# Substitutions in a helical minibinder against a Legionella F-box protein

The target was an F-box protein from Legionella, possibly just one domain of it. Its binding site combined a mostly helical face, carrying acidic, basic and hydrophobic side chains, with loops bearing aliphatic residues and tyrosines.

Target sequence: MSFYTLPEETLLGIFKLLNTKTLARTAQTCHFFNRLANDKTLDLAKGKQARLKNQLRGDLMVAARHNDLDTVKTILAKDIIDPTDASTSIVGKTPLHAALEGRAYKTAAYLWRNYSFDPNLKDYYQSSPISILQERSRKMGLTPKERKQIESLLTLMTENQAGCHKCIVS

Starting binder, 68 residues: DEDEDERSEKYEDLRINFAREEIRRFRRILRKQKGGSEELAKAEKIYRELKQELNFLIRQREERRAAD

Predicted complex (target, then binder):
């Protein structure tokens, strides 16, 4: 029996039973099957979205670590990634952790001011945004500029903004 | 093809280097781990996931290089 004689709904039902590898092979056989296999209800389309989201998450982490604020803004403007969600990181890090680890203080300040990060969220290594800053502030080789940047961020992160009607209290 | 236009070549090497750093850091933790079998099993699972991430990133770069 030729699959070309079946209704599209029936073919989609059959394609839903295929694993992702087999579905990708089916998509390569002809243009008609390529269109059906890439239907938004099937694993290939869902897989493409998941891969894009995972790639953007990885790029966001690297951009944050390297103080590439323009790329951070571009990725977050797409509004498909919640930067405060640590559950998608293998080691439980957010872009705020990455920025602070990379001494990317401009990016860290941007992330803090624009998103509701938990400043005490510990990654797998037991490091939080606050603990990264505190540990670094104890180093003897800091320039006065870097020390001031660390102190400014610590002040911002230790203030309780949720209970102050969105005002910064000095 | 359009998929090639969407790839971020700018960050390929940076992502690979970052993944390698995480693996090295985690390997040091595994060598010093003295916790129970449950803690060790969790750490080994995370280590395998980090290696899978690195292998994926390397394959992605090799696919781009083969297309060039």
């Amino acid at each position: 029996m030729s699959f070309y004689t079946l209704p599209e709904e029936t073919l989609l039902g059959i394609f839903k039973l295929l694993n992702t590898k087999t579905l990708a092979r089916t998509a390569q056989t002809c243009h008609f099957f390529n269109r059906l296999a890439n239907d938004k209800t099937l694993d290939l389309a869902k897989g493409k979205q998941a891969r894009l989201k995972n790639q953007l998450r990885g790029d966001l982490m690297v951009a944050a670590r390297h103080n590439d604020l323009d790329t951070v803004k571009t990725i977050l403007a797409k509004d498909i990634i919640d930067p405060t969600d640590a559950s998608t990181s293998i080691v439980g890090k957010t872009p705020l952790h990455a920025a602070l680890e990379g001494r990317a203080y401009k990016t860290a300040a941007y992330l803090w001011r624009n998103y509701s990060f938990d400043p005490n969220l510990k990654d797998y290594y037991q490091s939080s945004p606050i603990s990264i800053l505190q540990e670094r502030s104890r180093k003897m080789g800091l320039t006065p500029k870097e020390r001031k940047q660390i102190e400014s961020l610590l002040t911002l992160m230790t203030e309780n903004q949720a209970g102050c009607h969105k005002c910064i209290v000095s | 093809d359009e998929d090639e236009d969407e790839r971020s070549e700018k960050y390929e090497d940076l992502r690979i280097n970052f993944a390698r750093e995480e693996i090295r850091r985690f390997r040091r933790i595994l060598r010093k781990q003295k916790g129970g079998s449950e803690e060790l099993a969790k750490a080994e699972k995370i280590y395998r996931e980090l290696k899978q991430e690195l292998n994926f990133l390397i394959r992605q770069r090799e696919e781009r290089r083969a297309a060039d």

The binder's first helix ran across target D59, V62, R65 and H66 toward Y125, while its second helix met target I90, V91 and Y124. Every structure and binding outcome here came from computation, with nothing measured experimentally. Each variant was compared with the parent sequence, meaning the best design up to that point.

## E22Q

E22Q, in the first helix, was predicted to be strongly deleterious. Binder E22 had formed a salt bridge with target K93 and a hydrogen bond with Y125, while sitting near the like-charged E101. Glutamine kept the hydrogen bond and rested against Y125, but its neutral amide gave up the salt bridge. That loss may have mattered in this parent, although relief from E101 should have offered some compensation.

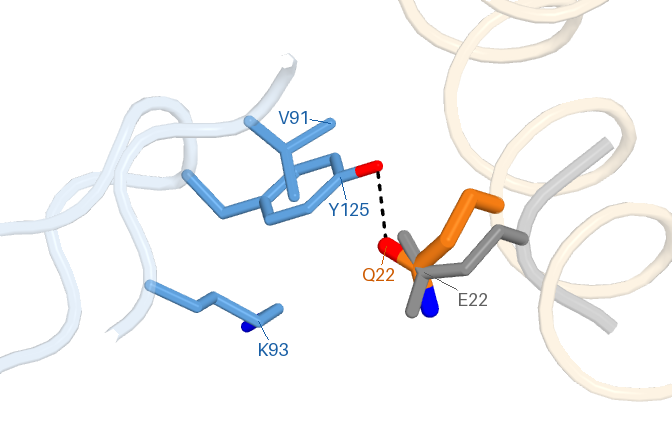
E22Q near target V91, K93 and Y125, with the old side chain in gray, the new one in orange and target residues in blue. The close-ups each come from a single predicted structure, whose polar contacts are dashed; only those that persist from model to model count as bonds in the text.

## E22H

With E22H, predicted affinity was also much lower. The binder could not be placed reliably, so no histidine contacts could be assigned. A bulkier, mostly neutral ring may have been a poor replacement for glutamate between target K93 and Y125. The starting design remained the parent.

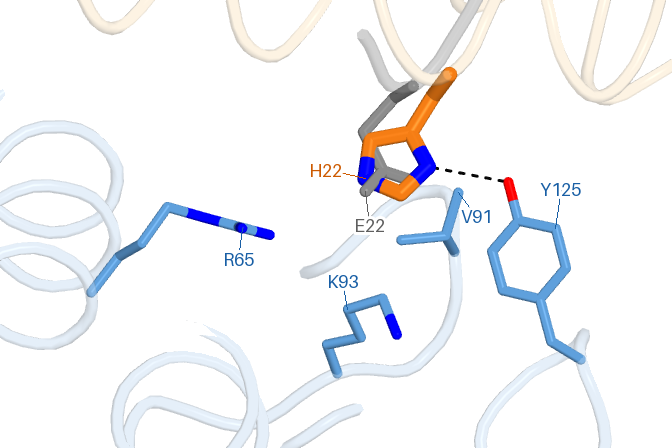
E22H near target R65, V91, K93 and Y125.

## Y11L and E12L

Together, Y11L and E12L were predicted to be beneficial, and both were carried forward. Binder Y11, early in the first helix, had touched target D59, V62, A63 and T71 and hydrogen bonded to D68 and T71. Leucine kept only the D59 contact, and position 12 had no stable partner before or after. Binder R15 gained packing against D59, while E22 lost its salt bridge to K93.

This thinner set of contacts did not explain the gain. Leucine favors helices, which may have helped, but neither substitution was tested alone.

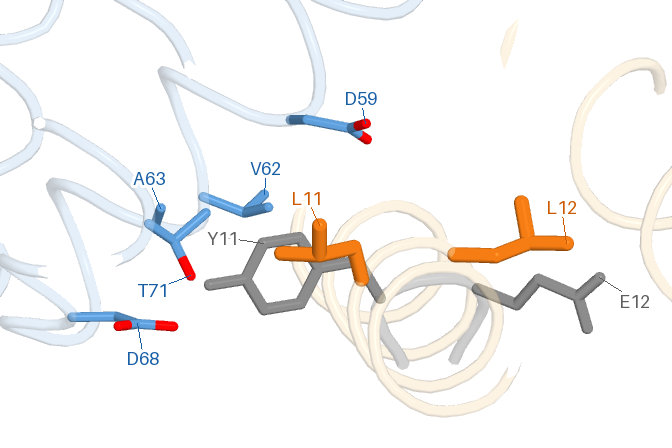
Y11L and E12L, with target D59, V62, A63, D68 and T71.

## L11F and E39F

The pair L11F and E39F was expected to hurt binding. F11 restored contact with target V62, A63 and T71. In the second helix, where E39 had been unengaged, F39 lay against target Y124 and made a backbone hydrogen bond to it. New polar links also appeared from binder E4, R7 and S8 to target K78, D59 and Q55, respectively.

However, binder R15 lost its salt bridge and packing with D59, and F18 lost M61. The added rings may have shifted the first helix unfavorably, though their effects could not be separated. Both were dropped.

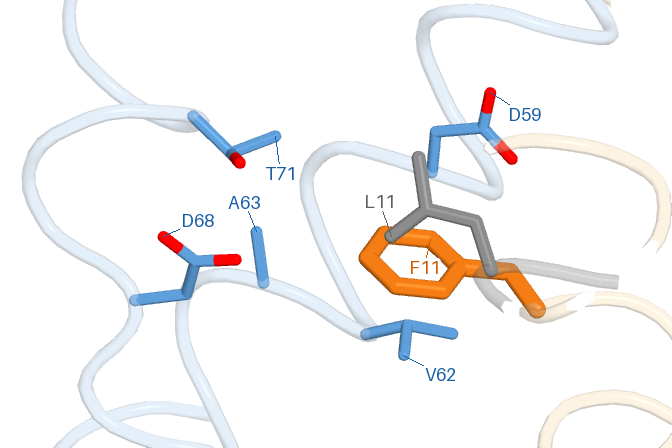
L11F with target D59, V62, A63, D68 and T71.

## L11I

L11I lowered predicted affinity and was discarded. Isoleucine touched target D59 just as leucine had, but binder F18 again lost contact with M61. Isoleucine branches close to the backbone and suits helices less well, so it may have disturbed the way this helix sat.

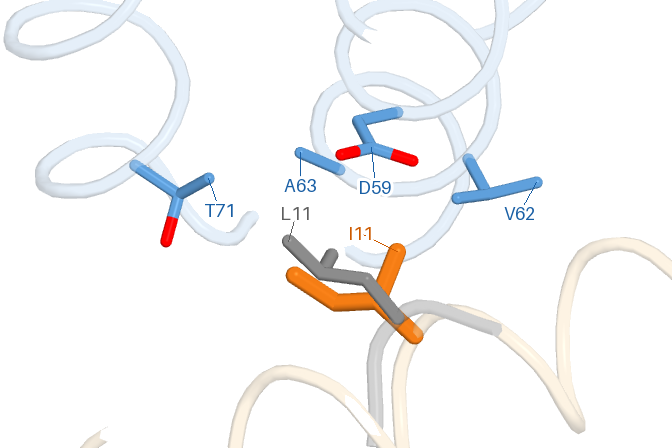
L11I with target D59, V62, A63 and T71.

## L14W

L14W was predicted to be beneficial and joined the parent sequence. Binder L14, in the first helix, had rested on target V62 and H66. Tryptophan kept those partners and extended to A63 and D68, so its broad ring probably covered this patch more fully. Binder K10 also gained a salt bridge with target D68, and E22 settled against Y125, while R15 lost its packing with D59.

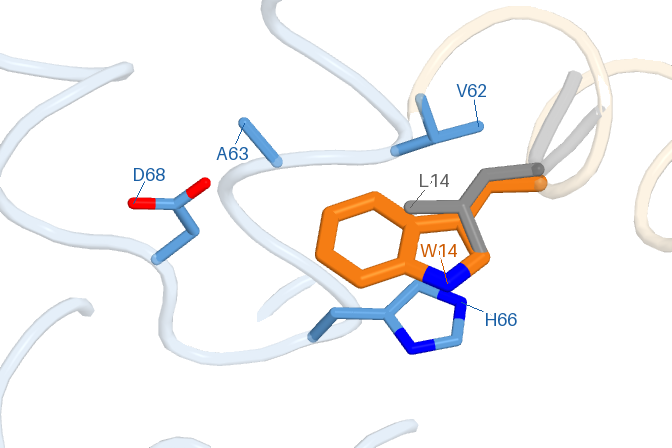
L14W with target V62, A63, H66 and D68.

## E22Q and I29V

Combining E22Q with I29V gave much lower predicted affinity. In the parent, binder E22 and I29 both contacted target Y125, but the variant had no trustworthy binding mode. Valine's shorter reach could have weakened that grip. Because this parent already lacked the E22 salt bridge to K93, losing that bridge could not be the explanation. Neither substitution was kept.

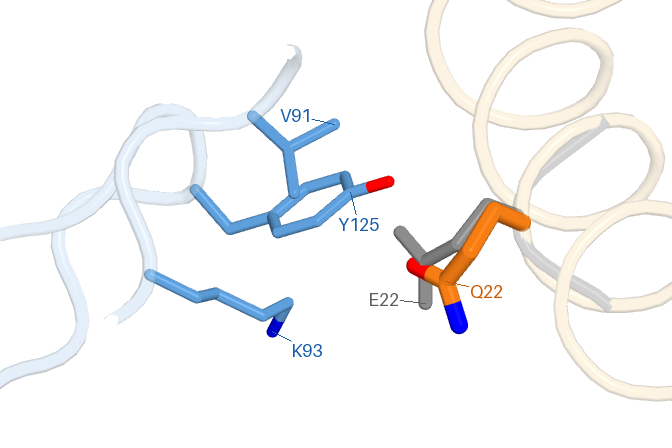
E22Q near target V91, K93 and Y125, with the variant superimposed on the parent's pose.

## K10R and E22Q

K10R with E22Q was likewise predicted to be strongly deleterious and was rejected. Binder K10 had paired with target D68, and E22 had hydrogen bonded to Y125, but the new complex was too uncertain to interpret. Arginine preserves the positive charge, so suspicion fell on E22Q, which was shared with the previous variant, although it was not isolated in this parent.

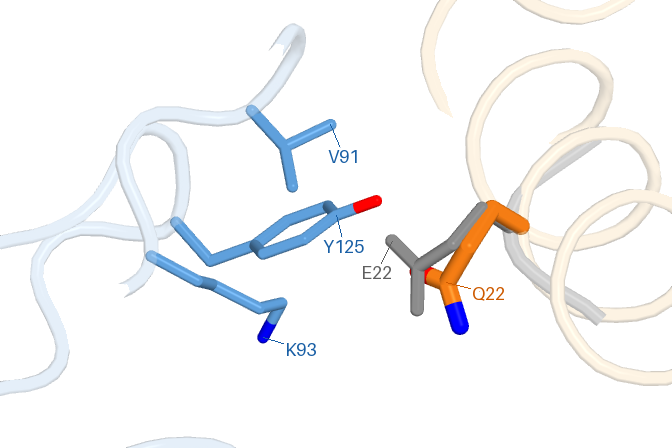
E22Q beside target V91, K93 and Y125, shown by overlaying the variant on the parent's pose.

## R31D

R31D was predicted to be neutral. Neither side chain at this first-helix position made a lasting contact with the target, which probably explained why reversing the charge mattered so little. The parent kept R31.

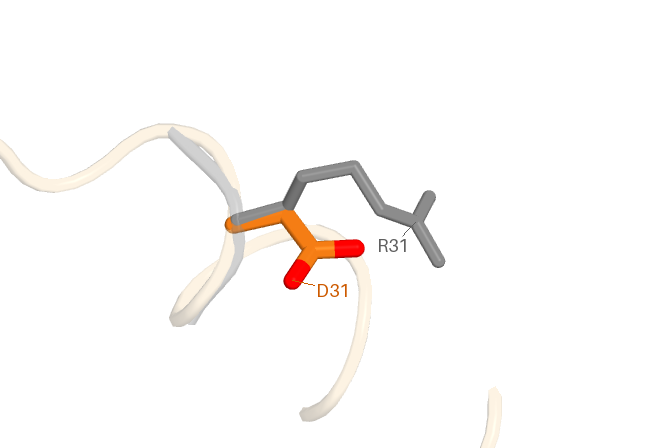
R31D, with no target residue near enough to draw.

## N17D and R31D

Making N17D together with R31D also left predicted affinity about the same. Both first-helix positions stayed out of the interface, so the extra negative charge apparently had little to attract or repel. Neither was retained.

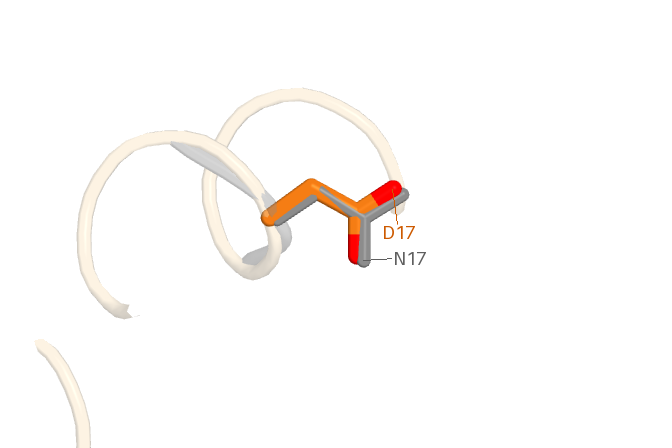
N17D, with no target residue close enough to show.

## F26A

Predicted affinity was higher with F26A, which was carried forward. Binder F26, in the first helix, had contacted target V91, Y124 and Y125, whereas alanine only grazed Y125. In exchange, binder F18 reached target K93, and E22 gained a backbone hydrogen bond with Y125. The phenyl ring may have acted as a spacer, with its removal letting neighboring residues sit better against the loops.

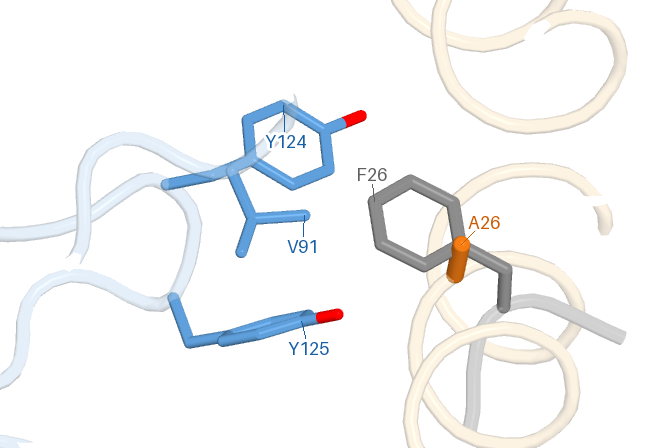
F26A with target V91, Y124 and Y125.

## E22Q in the A26 parent

This time, E22Q was predicted to be neutral. Glutamine preserved the packing and hydrogen bonds with target Y125, including the backbone one, and removed the like-charge pairing with E101. Binder E53 also picked up target I90.

The glutamate's charge was therefore not essential in every background. A better-seated interface after F26A may have tolerated a change that earlier parents could not. With no gain, E22 stayed.

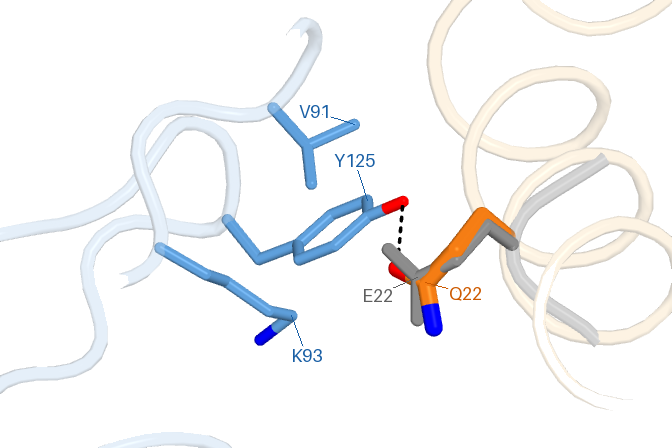
E22Q with target V91, K93 and Y125.

## K45R

K45R was expected neither to help nor to hurt. It exchanged one positive side chain for another in the second helix, and neither engaged the target consistently. The parent was unchanged.

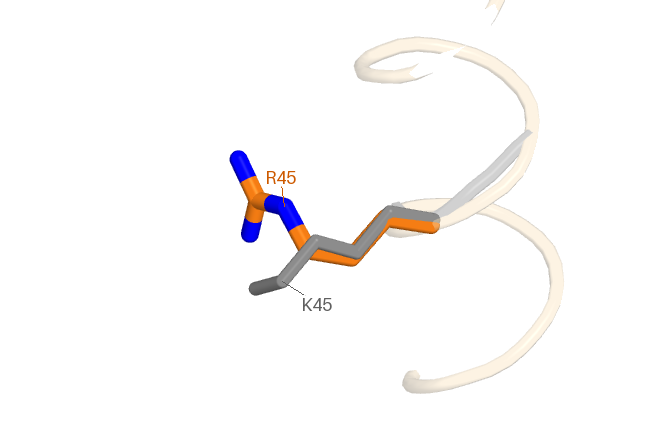
K45R, with no target residue within drawing range.

## I46L

I46L was predicted to be deleterious. Binder I46, in the second helix, had touched target Y124, and leucine added I90 and V91. Binder A43 gained a backbone hydrogen bond with Y124 and E53 reached I90, but E22 traded its packing against Y125 for V91. That rearrangement may have cost more than the new contacts returned, and isoleucine was retained.

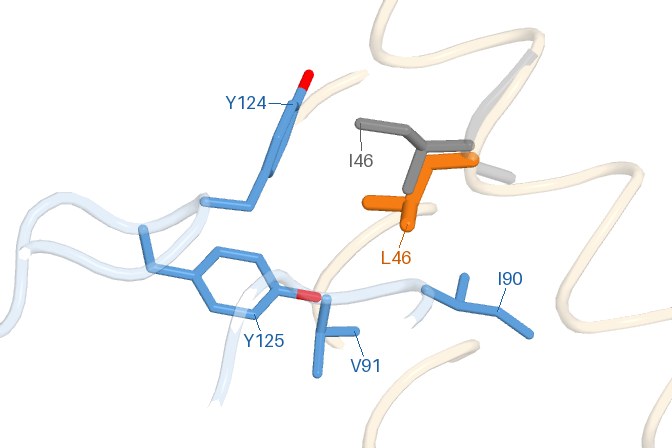
I46L with target I90, V91, Y124 and Y125.

## R7Q

For R7Q, predicted affinity was essentially unchanged. Binder R7, near the start of the first helix, had only brushed target T71, while glutamine hydrogen bonded to D68 and T71. Such bonds at an exposed edge may do little more than replace bonds to water. The substitution was not adopted.

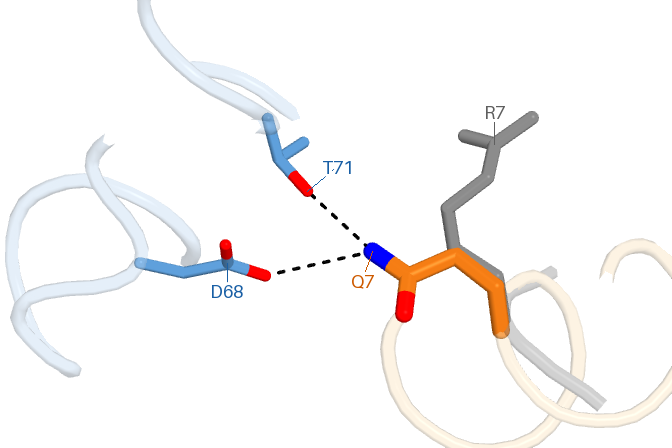
R7Q with target D68 and T71.

## R7L

R7L was predicted to be neutral as well and was left out. Leucine made only glancing contact with target D68 and T71, much as arginine had with T71. Charged, polar and hydrophobic side chains all fared similarly, suggesting that position 7 contributed little.

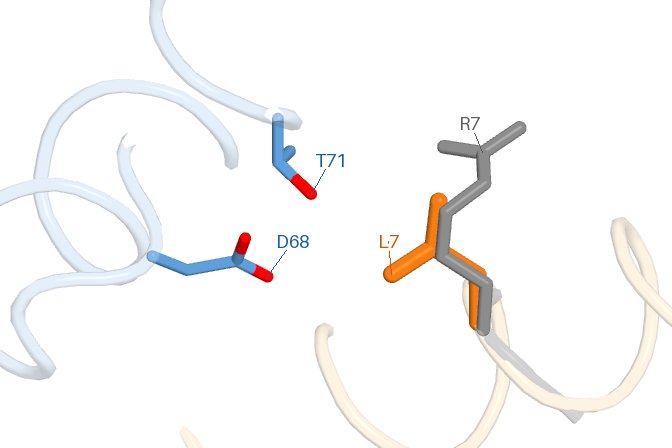
R7L with target D68 and T71.

## The resulting design

The best design carried Y11L, E12L, L14W and F26A. Its predicted binding was far better than that of the starting design, and its interface was modelled with confidence.

Final sequence: DEDEDERSEKLLDWRINFAREEIRRARRILRKQKGGSEELAKAEKIYRELKQELNFLIRQREERRAAD

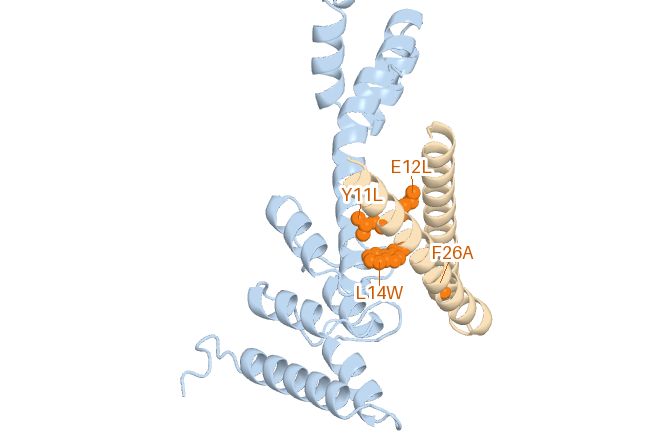
The final complex, with the target in pale blue, the binder in pale orange and side chains that differ from the start as orange spheres.

## What the predictions favored at this site

On the target's helical face, the predictions favored a large aromatic at binder position 14, covering target V62, A63, H66 and D68. Leucine was preferred at position 11, clearly over isoleucine and, in paired substitutions, over aromatic rings. Binder F18 lay across target M61, V62, R65 and K93, with R15 against G58 and V62. Binder K10, E21 and R25 supplied charges complementary to target D68, R65 and E101, respectively, although their individual contributions were not isolated.

At the loops, the predictions favored a small residue at binder position 26 and a side chain at 22 that could hydrogen bond to target Y125. Glutamate was the safest choice there, as glutamine was tolerated only in the A26 parent and histidine fared badly in the starting design. Binder I29 and I46 provided hydrophobic contact with the target tyrosines, and L50 with I90 and V91.

The changes to avoid were bulk at position 26, swapping leucine and isoleucine at 11 or 46, and replacing E22 while F26 remained. Substitutions at 7, 17, 31 and 45 made little predicted difference. Extra contacts alone were a poor guide, and the predictions seemed to favor side chains that let their neighbors sit well against the target.